The starting design is an 89-residue minibinder modelled against a porin from Agromyces aureus, or possibly one domain of that protein.

Target sequence: MIALGSTTAAPAFAATTSTITVEGLQSKCLQVRKVYIQEKYTVGPCVYAGVRIYPNGSNPVYTFTARR

Starting design: NSEEEERAGQAEFARKHPELNDLMDDIMERIAEFAEDHPRLASRVMRELHRIISRNRRARERDPSVSPEEFERIMRRKLLRVVRRHLGQ

Structure prediction before any mutation:
């Protein structure tokens, strides 16, 4: 807590940018991203970010940035 | 660690090359059409695409002498060749 008389204006808290990783198609990434928008995050676009490899298959991976 | 670093590198690559990212979205949608019935083929195609992007992204980081436009043309050709080879398109 800022003590009395220690500041003339409260600094804006720096936004923490997180990278949100979603395993699946772009549409699944967009669904998750929509939730972040509803929670008032500033978000970047869902972009392809590789694949996750399993013994029995692989899934695409998408990411977006989120900041609030 | 190295998986997180590669993922970050591929995401940065996708942001830098939005037309290639759009192509990958289309390719992934096409793979999804047969992945339930042919999961091994889907996995093989995805692994090959991953290798192409990783290898060429890293090579460009070492030697960016090719113009961005030419690089994107080369990448589009390589990615579509994988699709054609495995999916007959």
């Amino acid at each position: 807590m800022i003590a009395l008389g220690s500041t003339t204006a409260a600094p804006a808290f720096a936004a923490t940018t997180s990278t949100i990783t979603v395993e699946g198609l772009q549409s699944k990434c967009l669904q998750v991203r929509k939730v972040y928008i509803q929670e008032k995050y500033t978000v970047g676009p869902c972009v392809y970010a590789g694949v996750r490899i399993y013994p029995n298959g692989s899934n695409p991976v998408y990411t977006f940035t989120a900041r609030r | 660690n190295s998986e997180e670093e590669e993922r970050a590198g591929q995401a940065e690559f996708a942001r830098k090359h939005p037309e290639l990212n759009d192509l990958m979205d289309d390719i992934m949608e096409r793979i999804a059409e047969f992945a339930e019935d042919h999961p091994r083929l889907a996995s093989r195609v995805m692994r090959e695409l991953h290798r192409i992007i990783s290898r060429n992204r890293r090579a460009r980081e070492r030697d960016p002498s090719v113009s961005p436009e030419e690089f994107e043309r080369i990448m589009r050709r390589k990615l579509l060749r994988v699709v054609r080879r495995h999916l007959g398109q």

Three binder helices lie against a target surface made mostly of strands. Helix 1 covers target Val47 and Ala49 and forms a salt bridge with Arg52. Helix 2 rests on target Tyr48 and Pro60 and hydrogen-bonds to Gln26 and Tyr62, while helix 3 reaches target Val51, Ile53 and Ser58.

All structures and effects on binding are computed, not measured. Each variant carries substitutions in the binder and is compared with the baseline, the best design up to that point.

## Variant 1: R7Y and A11E

In helix 1, Arg7 lies against target Thr21, Ala49 and Val61, and Ala11 grazes the surface around target Val47 and Thr63. Replacing both is predicted to be strongly deleterious. No reliable binding mode emerges, possibly because glutamate puts a charge into a space sized for alanine, although tyrosine could also be responsible.

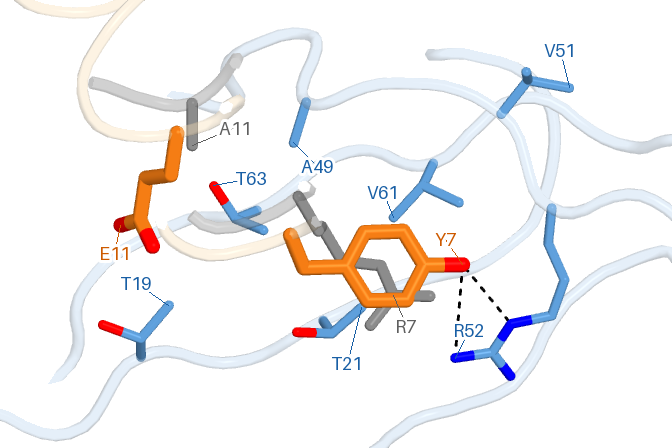
R7Y and A11E, with old side chains in gray, new ones in orange and target residues, including Ala49, Val61 and Thr63, in blue. These views use one predicted model apiece and draw its polar contacts as dashes; only those that persist from model to model count as bonds in the text.

## Variant 2: I52L

Binder Ile52, in helix 3, has no persistent contact with the target. Its change to leucine is predicted to be beneficial, and this variant becomes the baseline. Leu52 also stays off the interface, but binder Asp25 now packs against target Gln26 and Tyr62, and binder His50 against target Gly50. A small adjustment in helix packing may be the cause.

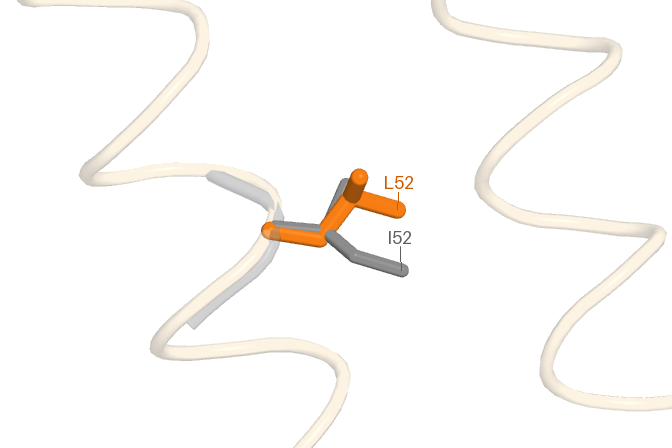
I52L, with no target residue near enough to be drawn.

## Variant 3: A14L and E29I

Ala14 in helix 1 sits on target Val47, while Glu29 in helix 2 only brushes target Leu25. The pair is predicted to be strongly deleterious. Leu14 meets target Tyr48 instead, Ile29 remains peripheral, and binder His50 loses its contact with target Gly50 and its hydrogen bond to the Val51 backbone. The bulkier leucine may shift how the binder sits.

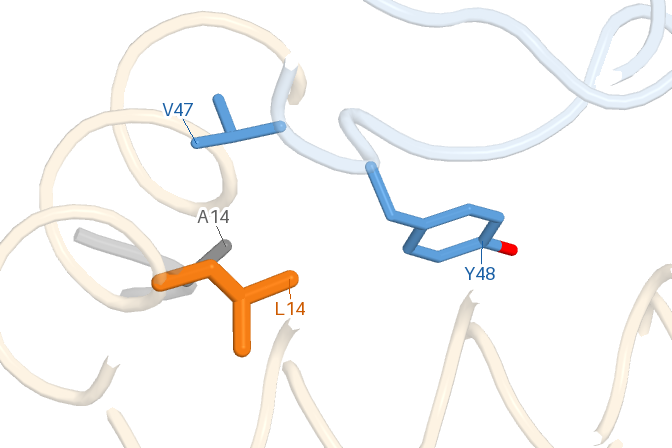
A14L beside target Val47 and Tyr48.

## Variant 4: D25E and R47H

Asp25 in helix 2 hydrogen-bonds to target Gln26 and Tyr62, and Arg47 in helix 3 leans on target Ile53. Together, the substitutions are predicted to be highly deleterious, leaving the binder's placement uncertain. Glutamate keeps the charge but may be too long for the same bonds, and histidine may fall short of target Ile53.

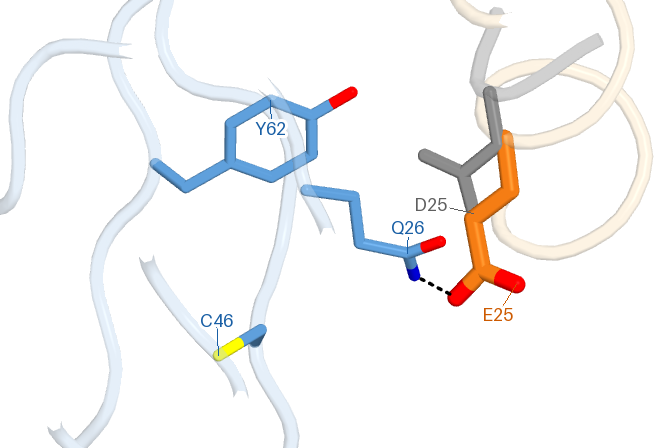
D25E near target Gln26, Cys46 and Tyr62.

## Variant 5: M24Q and D25V

These substitutions alter neighbors in helix 2: Met24, which touches target Tyr48, and Asp25, the partner of target Gln26 and Tyr62. The predicted effect is strongly deleterious. Both new side chains reach the same target residues, but valine cannot form the hydrogen bonds, and glutamine probably suits an aromatic ring less well than methionine does.

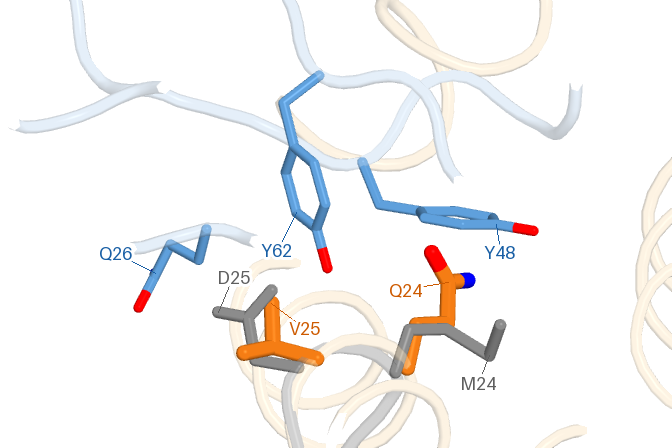
M24Q and D25V with target Gln26, Tyr48 and Tyr62.

## Variant 6: R15N, D25W and M28Y

Arg15 in helix 1 contacts target Val47. In helix 2, Asp25 engages target Gln26 and Tyr62, and Met28 rests on target Tyr48 and Pro60. Changing all three is predicted to be severely deleterious. No dependable complex is obtained, perhaps because two large rings crowd the face of helix 2.

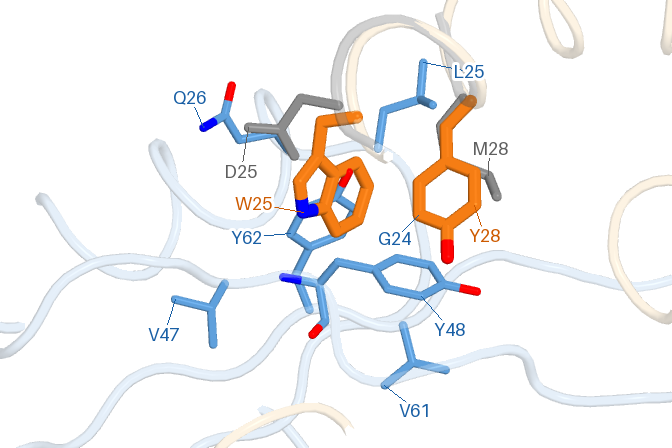
D25W and M28Y laid onto the baseline pose, near target Gln26, Tyr48 and Tyr62.

## Variant 7: E3D and E29A

Glu3 in helix 1 forms the salt bridge with target Arg52, whereas binder Glu29 hardly reaches target Leu25. Shortening both is predicted to be strongly deleterious. Neither new residue holds a target contact, and packing around binder Asp25 loosens. Loss of the salt bridge is a plausible cause, since aspartate has the same charge but less reach.

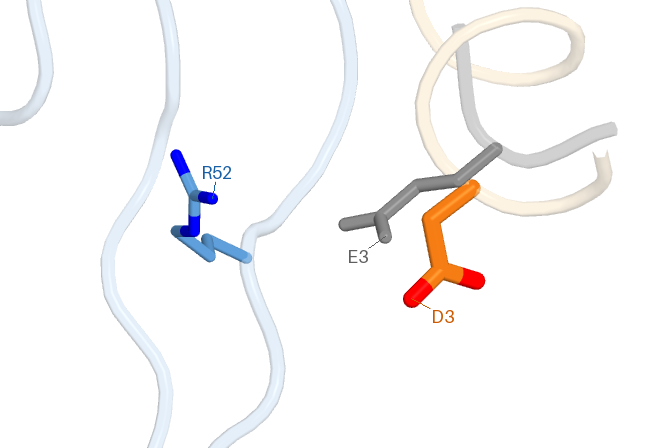
E3D and target Arg52.

## Variant 8: A11D, N21K and N56Y

Asn21 in helix 2 touches target Val47 and hydrogen-bonds to the Tyr48 backbone. Binder Ala11 makes only glancing contacts, and Asn56 in helix 3 makes no lasting ones. This combination is predicted to be highly deleterious and has no well-defined binding mode. Lysine probably cannot reproduce the backbone bond, and aspartate may be poorly solvated so near the target.

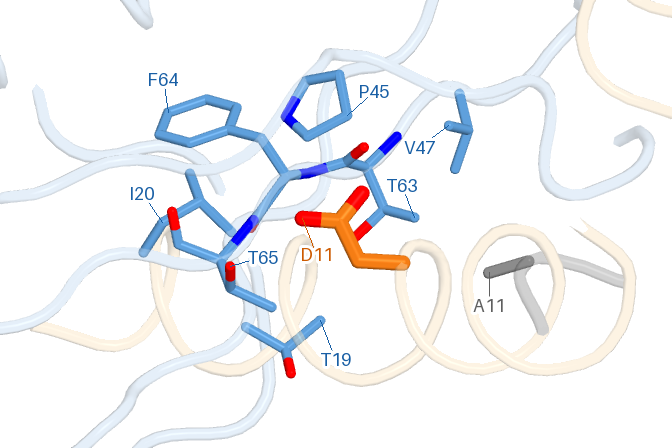
A11D laid onto the baseline pose, near target Val47, Thr63 and Thr65.

## Variant 9: M46Y and R55E

In helix 3, Met46 nestles against target Val51, Ser58 and Asn59, while Arg55 has no regular target partner. The variant is predicted to be strongly deleterious, and the binder cannot be placed reliably. A rigid ring may not fit where flexible methionine does, though the charge reversal could also contribute.

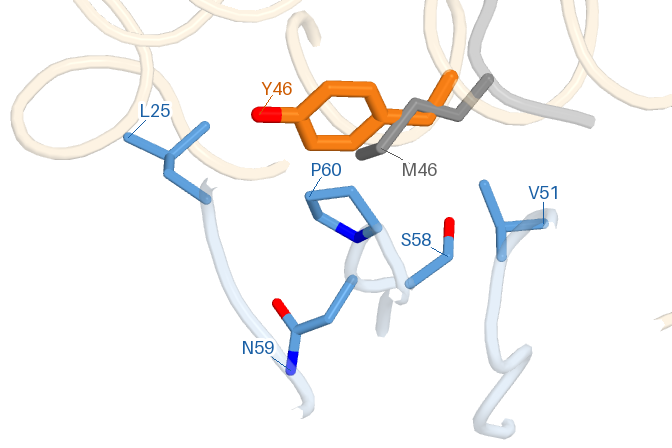
M46Y among target Val51, Ser58, Asn59 and Pro60.

## Variant 10: R7G and E29Y

In the baseline, binder Arg7 touches target Val61 and lies near the like charge of target Arg52, and binder Glu29 skims target Leu25. Substituting both is predicted to be severely deleterious, with no clear docking arrangement. Glycine removes any charge repulsion, but it also gives up side-chain packing and may destabilize helix 1.

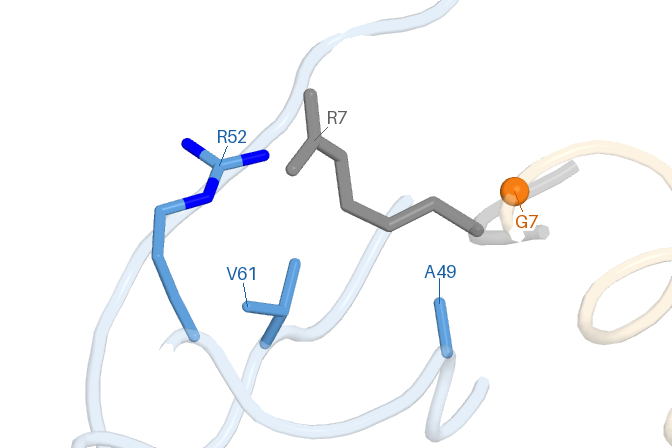
R7G near target Ala49, Arg52 and Val61.

## Variant 11: D25N

Binder Asp25, hydrogen-bonded to target Gln26 and Tyr62, becomes an uncharged amide of similar size. This single change is predicted to be deleterious. Asn25 keeps the bond to Tyr62 but not the one to Gln26, and binder His50 loses its bond to the target Val51 backbone. These losses may account for the decline.

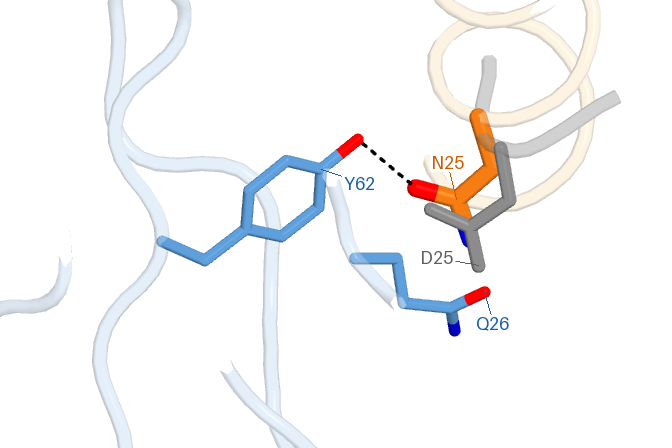
D25N facing target Gln26 and Tyr62.

## Variant 12: R7I

Isoleucine replaces binder Arg7, which sits on target Val61 close to target Arg52. The prediction for this baseline is deleterious. Ile7 retains the Val61 contact without the positive charge, but binder Asp25 loses its packing and its bond to target Tyr62. The cost may therefore arise away from the substituted site.

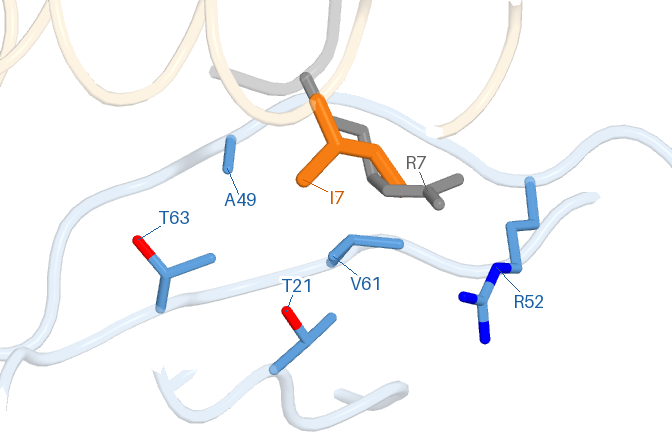
R7I with target Thr21, Arg52 and Val61.

## Variant 13: Q10Y

Gln10 in helix 1 lies against target Ala49. Tyrosine here is predicted to be strongly deleterious and yields no trustworthy model of the complex. The helix probably runs too close to the target strand to admit an aromatic ring.

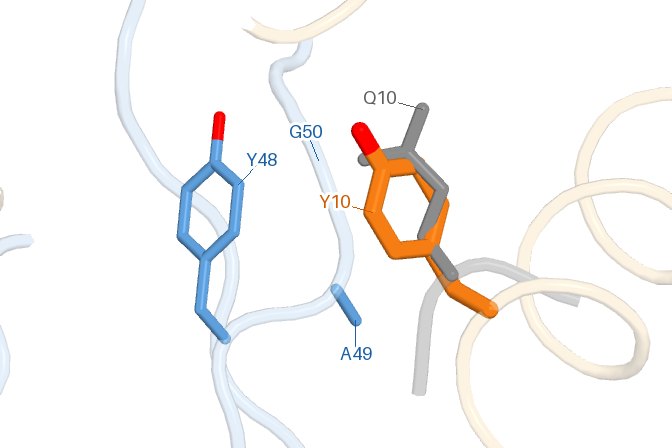
Q10Y beside target Tyr48, Ala49 and Gly50.

## Variant 14: M28Y

Binder Met28, which contacts target Tyr48 and Pro60, is now changed alone. The substitution is predicted to be highly deleterious, and the binding mode is unresolved. This site seems to need a slimmer, more pliable side chain, and M28Y could be enough to explain the result of variant 6.

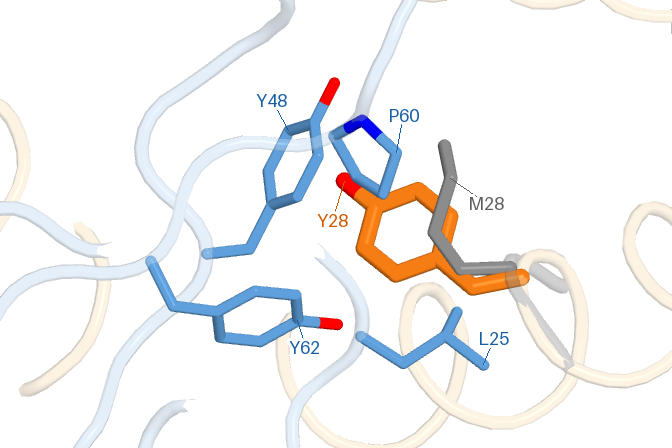
M28Y laid onto the baseline pose, among target Leu25, Tyr48, Pro60 and Tyr62.

## Variant 15: D25S

Serine puts a small hydroxyl where binder Asp25 bonds to target Gln26 and Tyr62. It is predicted to be deleterious. Ser25 touches both residues but bonds only to Tyr62, and binder Arg7 and His50 lose contacts. As with asparagine, keeping the Tyr62 bond may limit the damage.

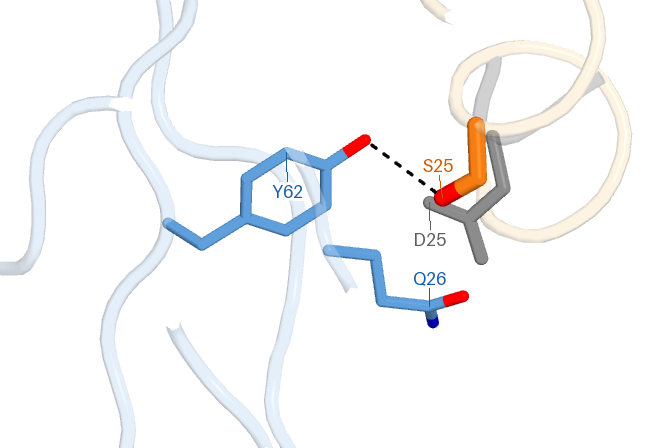
D25S next to target Gln26 and Tyr62.

## Variant 16: E3L, R7T and D25E

Binder Glu3 pairs with target Arg52, binder Arg7 touches target Val61, and binder Asp25 bonds to target Gln26 and Tyr62. The triple substitution is predicted to be strongly deleterious, giving no credible placement. Leucine cannot form a salt bridge, and D25E again appears in a poor variant, but the individual effects cannot be separated.

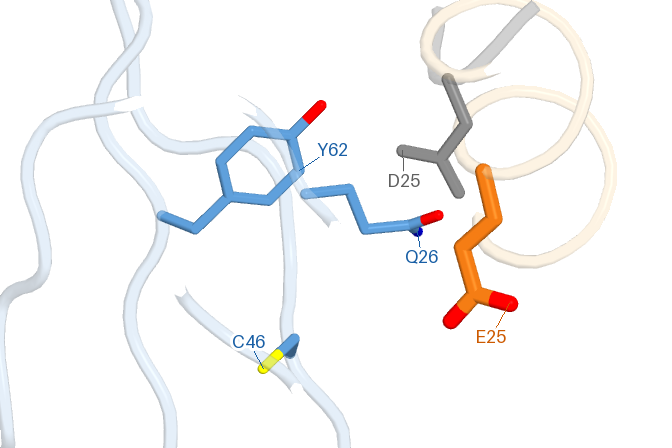
D25E with target Gln26, Cys46 and Tyr62.

## Variant 17: A14S, D25N and S43N

Each helix receives one substitution. Binder Ala14 rests on target Val47, binder Asp25 bonds to target Gln26 and Tyr62, and binder Ser43 touches target Gly57 and bonds to Ser58. The set is predicted to be beneficial, and all three join I52L in the baseline.

Ser14 adds a hydrogen bond to the backbone of target Tyr48, Asn43 adds one to the backbone of target Ser58, and Asn25 keeps the bond to target Tyr62. Because D25N alone is unfavorable, the gain plausibly comes from one or both new backbone bonds.

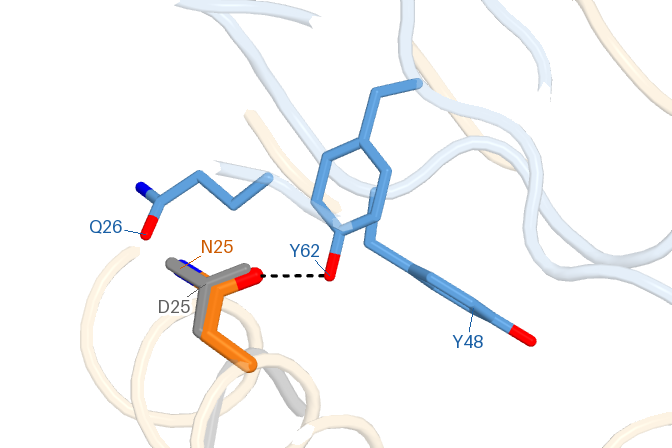
D25N near target Gln26, Tyr48 and Tyr62.

## Variant 18: R7I and I31V

Binder Arg7 now hydrogen-bonds to target Thr21 and touches Thr63, still close to target Arg52. Ile31 in helix 2 has no stable target contact. The two substitutions are predicted to be beneficial and are carried forward.

Ile7 packs against target Arg52 and Val61, binder Glu3 gains packing on the same arginine, and Val31 remains off the interface. Relief of charge repulsion may help, but the contrast with variant 12 suggests that any benefit of Ile7 depends on I31V or on the substitutions of variant 17.

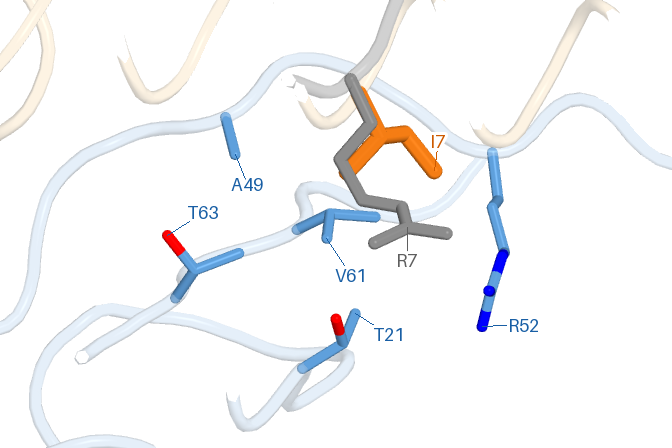
R7I among target Thr21, Arg52, Val61 and Thr63.

## The final design and the target's preferences

Variant 18 is the best design overall and is predicted to be far better than the start. It carries R7I, A14S, D25N, I31V, S43N and I52L.

Final design: NSEEEEIAGQAEFSRKHPELNDLMNDIMERVAEFAEDHPRLANRVMRELHRLISRNRRARERDPSVSPEEFERIMRRKLLRVVRRHLGQ

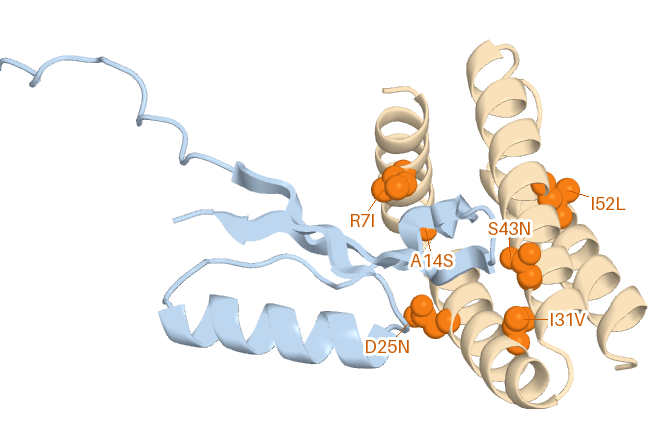
The final complex, with the target in pale blue, the binder in pale orange and side chains that differ from the start as orange spheres.

The predictions favor a binder that meets the target's exposed backbone with compact polar side chains. Binder Ser14 and Asn21 bond to the backbone of target Tyr48, binder Asn43 to that of target Ser58, and binder His50 to that of target Val51. Flexible hydrophobic residues supply the packing, with binder Met24 and Met28 on target Tyr48 and binder Met46 on target Val51.

Binder position 25 appears to need a short hydrogen-bonding partner for target Tyr62, either aspartate or, alongside Ser14 and Asn43, asparagine. Target Arg52 is best matched by a glutamate, and in the final model binder Glu4 provides the salt bridge while Glu3 and Ile7 pack beside it.

The predictions disfavor tyrosine at binder positions 10 and 28. Less certainly, since the evidence comes from combined substitutions, they also disfavor bulk at 14 and 46, acids at 11, lysine at 21, and long or nonpolar side chains at 25. They also suggest that residues off the interface can matter, and that a substitution unfavorable alone can belong to a favorable combination.